# Tuning an antibody Fv against UPF0235 protein EPN93_19390

The binder covers a surface made of several strands, a short loop and the neighbouring C-terminal helix, where hydrophobic side chains lie among acidic and basic ones. The target is UPF0235 protein EPN93_19390, from an unclassified Spirochaetota bacterium, possibly just one domain of it. All structures and outcomes here are computed, and none has been checked by experiment.

Target: MSYGIWMSAGYCMESKQISRIDIRVAPKSSQSKIVIEESARIKVFVNSPPADGKANAECIRLMARALDISKSRIEIEKGASARTKRIAITGLTTDEILKRLTHHVESSR

Starting Fv: VH: QVQLVQSGAEVKKPGASVKVSCKASGFTKKNVVIHWVRQAPGQRLEWMGWIPLDEGKIIYDAKFQGRVTITRDTSASTAYMELSSLRSEDTAVYYCARLRDNFPRRAVWGQGTLVTVSS VL: DIVMTQSPDSLAVSLGERATINCKSSQSVLNEDIGADSLAWYQQKPGQPPKLLIYWARLRGSGVPDRFSGSGSGTDFTLTISSLQAEDVAVYYCKQYLDRITFGGGTKVEIK

Numbering runs sequentially along each chain. Binder residues carry VH or VL, and residues without a prefix belong to the target.

In the starting model, VH V33 and VH R100 meet E38, while VH F103 lies against I36, V105 and E106. VL CDR-L1 reaches D22, I42 and L98, and CDR-L2 covers A40, D95, L98 and K99. This design is the first running best.

## Candidate 1

After VH R100M, VL I34W and VL L59R, the binder is predicted to show a large loss in affinity relative to the running best. No reliable pose emerges, so the new contacts are unknown. Methionine cannot reproduce the salt bridge from VH R100 to E38, tryptophan may crowd I42 and L98, and arginine brings positive charge toward K99. Any of these could contribute.

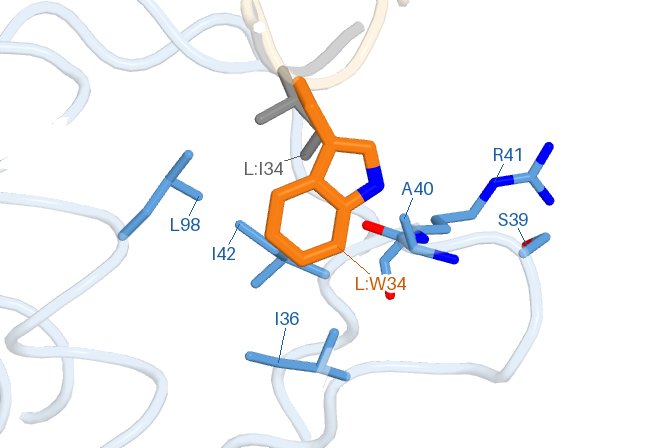
VL I34W laid onto the earlier pose near I42 and L98, with the old side chain gray, the new one orange and target residues blue. These views use one predicted model apiece and draw its polar contacts as dashes; a bond that most other predictions lack is treated as absent in the text.

## Candidate 2

The model says VH R100L, VL Y55R and VL L59F greatly weaken the interface, leaving the docking uncertain. The E38 salt bridge is again impossible, and framework residue VL Y55, which grazed T102, becomes charged. Phenylalanine keeps VL 59 hydrophobic but may fit poorly against D95, L98 and K99.

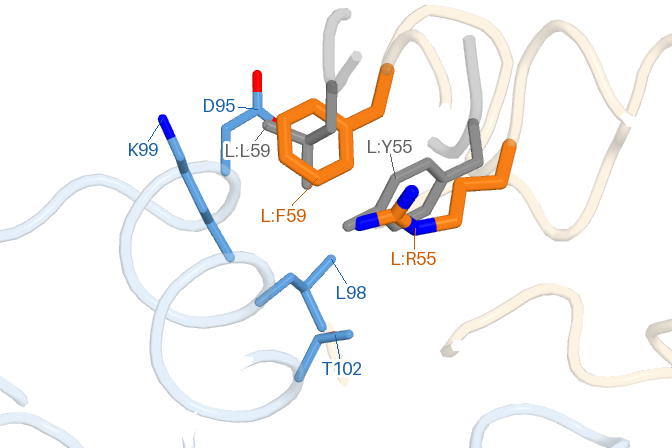
VL L59F and VL Y55R with D95, L98, K99 and T102.

## Candidate 3

Binding-wise, the VL D33F plus VL L98D variant is predicted to be severely impaired, with no trustworthy pose. VL D33 made a backbone hydrogen bond with D22, despite their like charges. VL L98, in CDR-L3, had no lasting target contact, so any harm from aspartate there may be indirect.

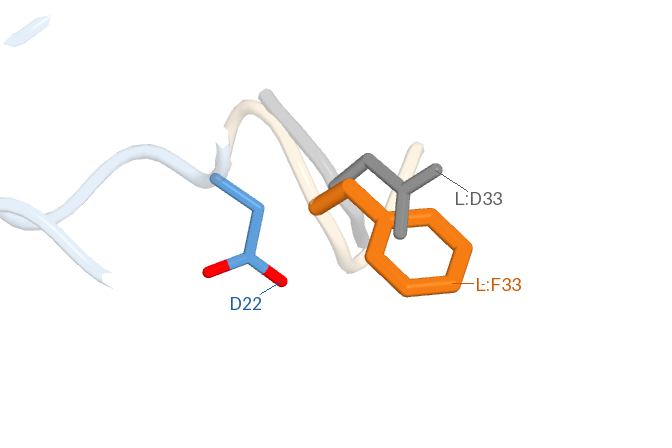
VL D33F beside D22.

## Candidate 4

With VH L99H and VL D33L, predicted affinity falls far below the running best, and the model cannot place the binder with confidence. VH L99 only brushed E38, so a polar ring there might instead disturb the base of CDR-H3. Removing the negative charge beside D22 is not enough in this pairing.

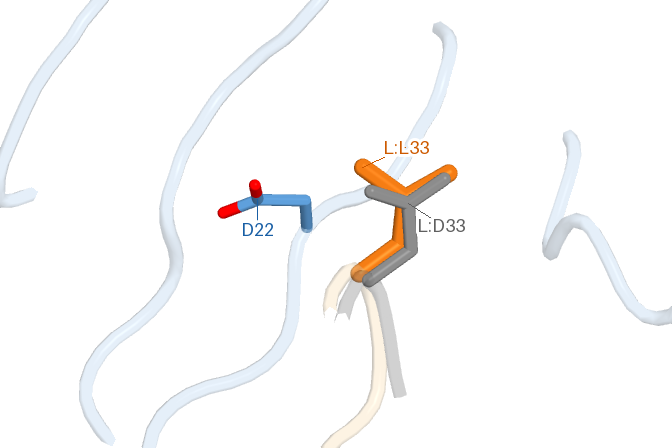
VL D33L beside D22.

## Candidate 5

The model says VL D33F and VL I34V leave the interface about as strong as before. VL F33 keeps the backbone bond to D22 and rests against R41, while the shorter VL V34 holds L98 but loses I42. Phenylalanine can evidently be accommodated, which casts suspicion on VL L98D in candidate 3. The starting design remains the running best.

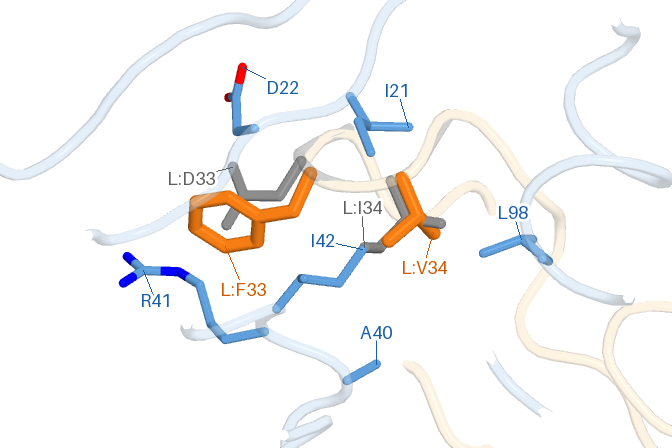
VL I34V and VL D33F with D22, R41, I42 and L98.

## Candidate 6

Binding-wise, the VH P104I plus VH A107Q variant is predicted to be improved. Neither new CDR-H3 side chain steadily touches the target, and VH P104 had only skimmed E106, so direct contacts don't explain the gain. Replacing a rigid proline may let the loop resettle: VH N102 gains A40 while VH F103 leaves E106. Both changes enter the running best.

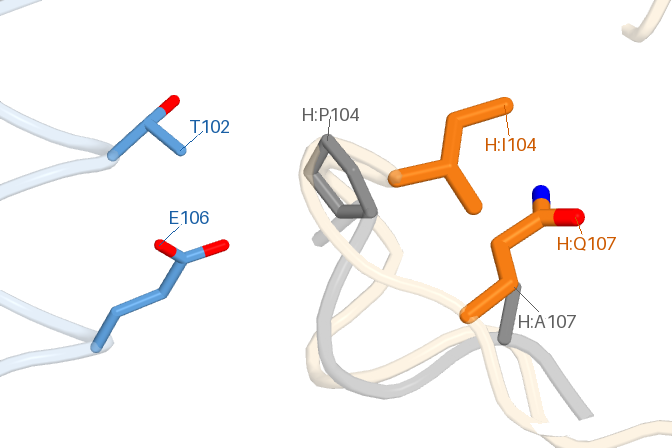
VH P104I and VH A107Q with T102 and E106.

## Candidate 7

After VH N102P and VL D33F, the binder is expected to lose a great deal of affinity. In the running best, VH N102 hydrogen-bonds to the backbone of E37 and E38. Proline, which has no hydrogen-bond donor, keeps only the A40 contact. VL F33 gains R41 but gives up a salt bridge that VL D33 now makes with R24. These lost polar contacts plausibly explain the drop.

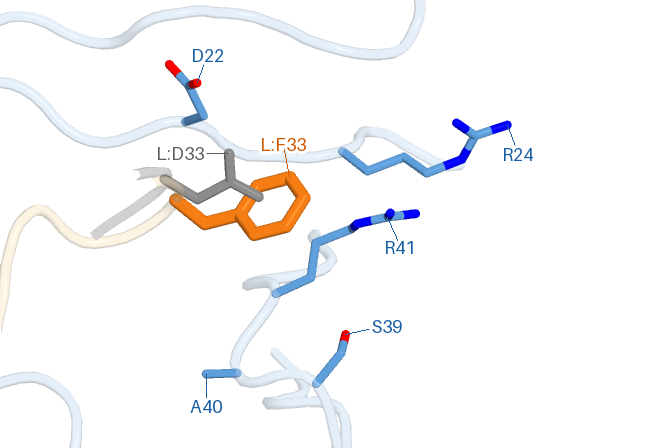
VL D33F with D22, R24 and R41.

## Candidate 8

The model says VH R100G, VH N102P and VL D33F weaken the interface. This is candidate 7 plus glycine, and the loss is smaller, so VH R100G appears to help in this setting. VH R100 has no stable target contact in the running best, whereas the glycine backbone bonds to E38. VL N31 also gains a bond to the S39 backbone, but VH P102 loses its hold on the target.

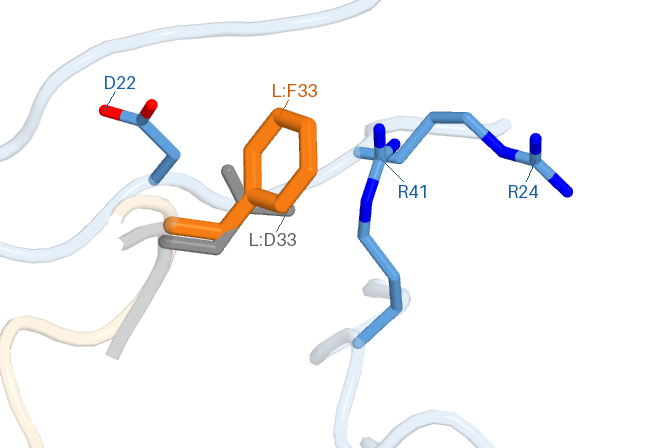
VL D33F near D22, R24 and R41.

## Candidate 9

Binding-wise, the variant with VH R100G, VH D101N and VL D33F is predicted to be improved. VH D101 made no steady contact, but the neutral asparagine packs against I36 and bonds to the backbone of E37 and E38. An amide probably suits this acidic stretch better than a carboxylate, since it can donate hydrogen bonds without being repelled.

VH N102 shifts from A40 to the I36 backbone, VH I104 reaches T102, and VL F33 again meets R41. VH H35 loses its bond to E38, and VH F103 leaves I36. All three changes carry forward, with no single one isolated as the cause.

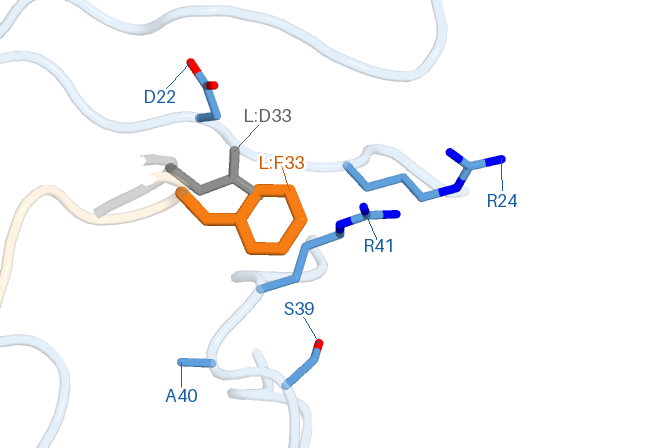
VL D33F among D22, R24, S39, A40 and R41.

## Candidate 10

After VH F103M, VL Y55K and VL W56Y, predicted affinity drops steeply and the pose shifts. VL K55 trades packing on T102 for a salt bridge with D95, VL Y56 keeps L98 but loses A40, and VH M103 makes no lasting contact. VH N101 and VH N102 also lose their bonds to the E37 and I36 backbone. The new salt bridge seems poor compensation.

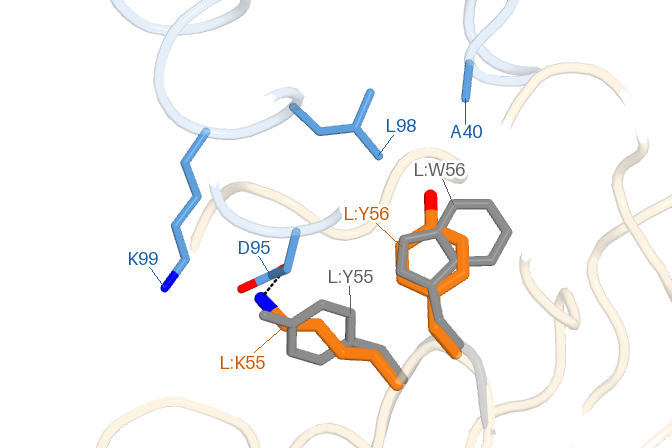
VL W56Y and VL Y55K with A40, D95, L98 and K99, the old binder laid onto the new pose.

## Candidate 11

The model says VH K29L, VH R105T and VL I34V strengthen the interface. VH T105 gives up arginine's salt bridge with E106 and its contacts with T102 and H103, but bonds to E106 through both backbone and hydroxyl. VH L29 drops lysine's bonds to the E106 and S108 backbone, and VL V34 keeps both I42 and L98.

Shorter side chains may let the loops settle closer, since VH N102 and VH F103 gain R109 and VL F33 gains S39. The trio joins the running best.

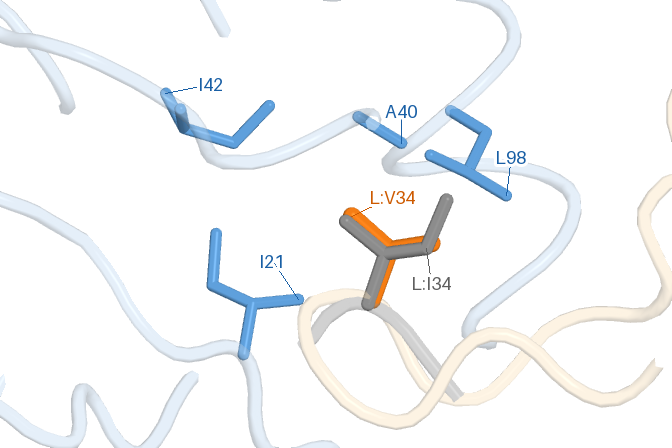
VL I34V with I21, A40, I42 and L98.

## Candidate 12

Binding-wise, the VH T105R plus VL L59K variant is predicted to be badly impaired, with no dependable pose. Threonine's hydroxyl bond to E106 is removed, but earlier designs docked with arginine there. That makes VL L59K the likelier problem, as it replaces hydrophobic packing with a positive charge near K99.

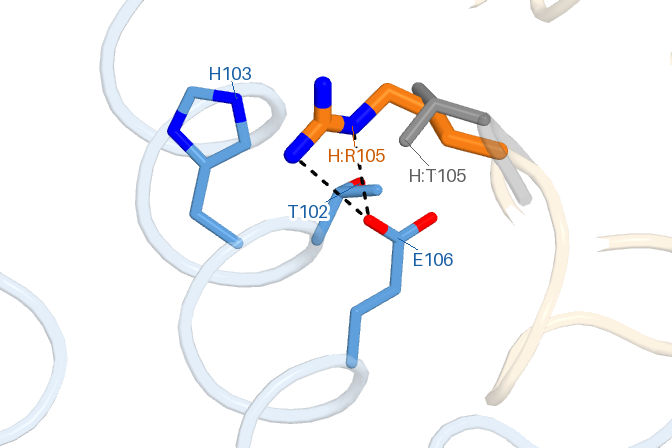
VH T105R with T102, H103 and E106.

## Candidate 13

After VH R106Y, VL N31E and VL L59M, the binder is expected to show a large loss in affinity, and its placement is uncertain. Three contact residues change at once. VH R106 bonded to the E106 backbone, VL N31 to the S39 backbone, and VL L59 packed on the helix. Methionine is a mild substitution, so the loss may owe more to the two polar positions.

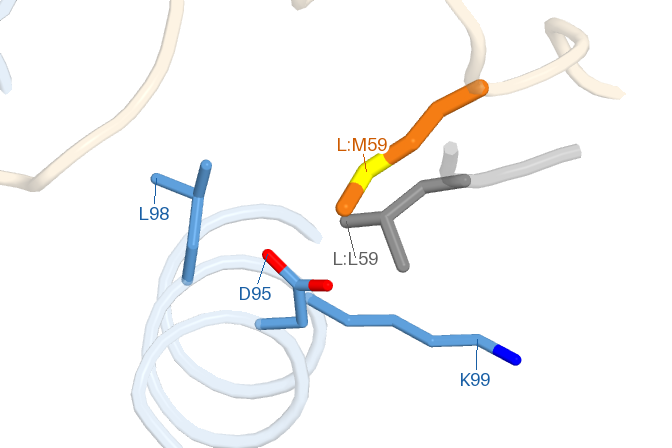
VL L59M with D95, L98 and K99.

## Candidate 14

The model says VH N102D and VL Y55R sharply weaken the interface, and it finds no convincing pose. VH N102 bonded to the I36 backbone and packed on I36, V105 and R109, a partly hydrophobic pocket where a carboxylate could be costly. Arginine also removes the ring that lay against T102.

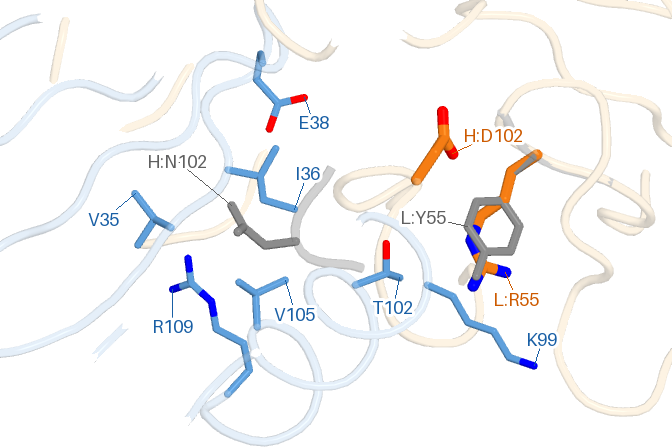
VH N102D and VL Y55R laid onto the earlier pose near I36, T102, V105 and R109.

## Candidate 15

Binding-wise, the variant with VH N102Y, VL V34Y and VL G35S is predicted to be heavily impaired. Both tyrosines keep their predecessors' contacts, and serine grazes R20 and I21 where glycine grazed T94, so the local contacts explain little. The extra bulk may nudge the binder, because VH V33 loses its packing on E38 and VH N101 loses its backbone bond to it.

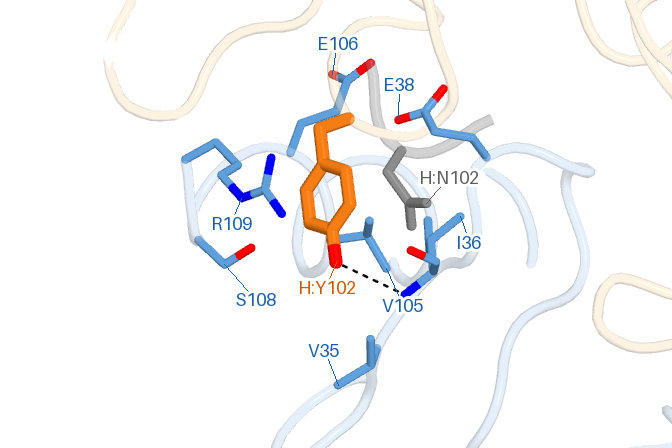
VH N102Y with I36, V105 and R109.

## Candidate 16

After VH F103Y and VL G35Y, the binder is predicted to gain affinity over the running best. VH Y103 packs on R109 just as phenylalanine did. VL Y35 fills space that glycine left empty, lying against R20, I21 and D22 and hydrogen-bonding to D22 and R86. A ring with a polar tip suits this charged strand surface and is the likelier source of the gain, though it isn't tested alone. Both changes are kept.

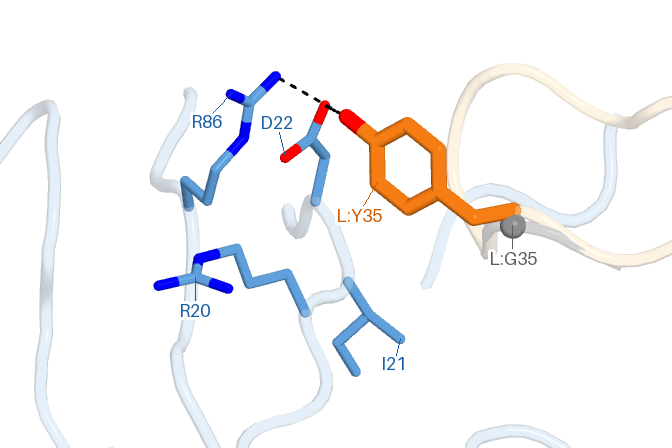
VL G35Y with R20, I21, D22 and R86.

## Candidate 17

The model says VL F33R, VL Y55N and VL W56I drastically weaken the interface, leaving no credible pose. Three rings disappear together: VL F33 covered S39, A40 and R41, VL Y55 covered T102, and VL W56 covered A40 and L98. Arginine may also be repelled by R41.

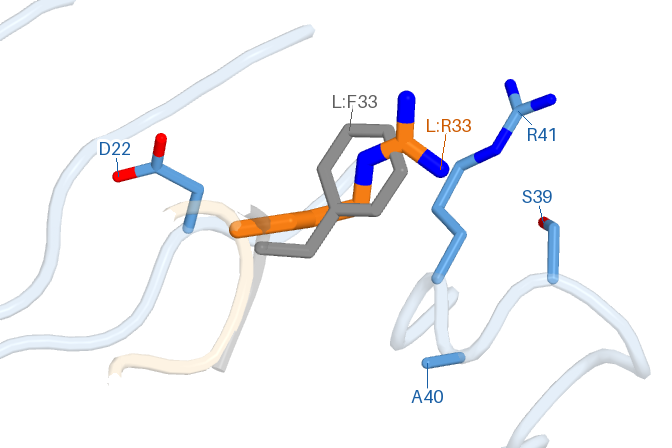
VL F33R with D22, S39, A40 and R41.

## What this target wants

Candidate 16 is the best overall, with a confidently modelled interface and far better predicted binding than the start. It carries VH K29L, R100G, D101N, F103Y, P104I, R105T and A107Q, plus VL D33F, I34V and G35Y.

Final Fv: VH: QVQLVQSGAEVKKPGASVKVSCKASGFTLKNVVIHWVRQAPGQRLEWMGWIPLDEGKIIYDAKFQGRVTITRDTSASTAYMELSSLRSEDTAVYYCARLGNNYITRQVWGQGTLVTVSS VL: DIVMTQSPDSLAVSLGERATINCKSSQSVLNEFVYADSLAWYQQKPGQPPKLLIYWARLRGSGVPDRFSGSGSGTDFTLTISSLQAEDVAVYYCKQYLDRITFGGGTKVEIK

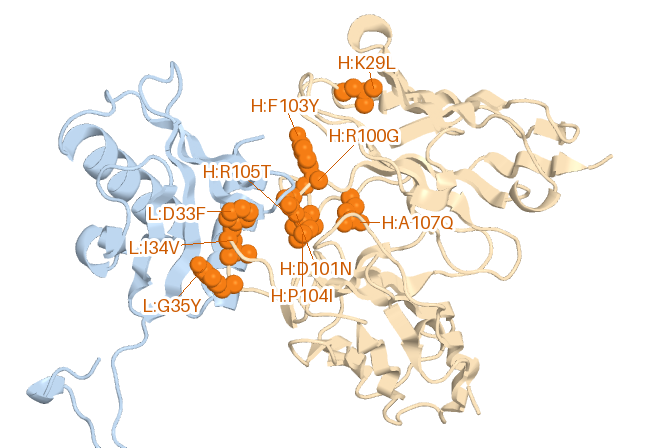
The final complex, with the target pale blue, the binder pale orange and side chains that differ from the start as orange spheres.

Along I36 to E38, the predictions favor neutral amides at VH 101 and VH 102 that bond to the target backbone, with glycine at VH 100 and with VH V33 and VH W50 against E38. At the helix end, they favor an aromatic at VH 103 against R109, isoleucine at VH 104 against T102, and threonine and arginine at VH 105 and VH 106 to hold E106.

On the strands, they favor phenylalanine at VL 33, a compact aliphatic at VL 34 against I42 and L98, tyrosine at VL 35, and VL N31 bonding to the S39 backbone. VL Y55, VL W56 and VL L59 supply packing along the helix, beside the salt bridge from VL R58 to D95.

Because every change came in combination, the warnings are inferences. The predictions disfavor large rings at VL 34, proline, aspartate or tyrosine at VH 102, and replacing VL Y55, VL W56 or VL L59, particularly with positive charge near K99.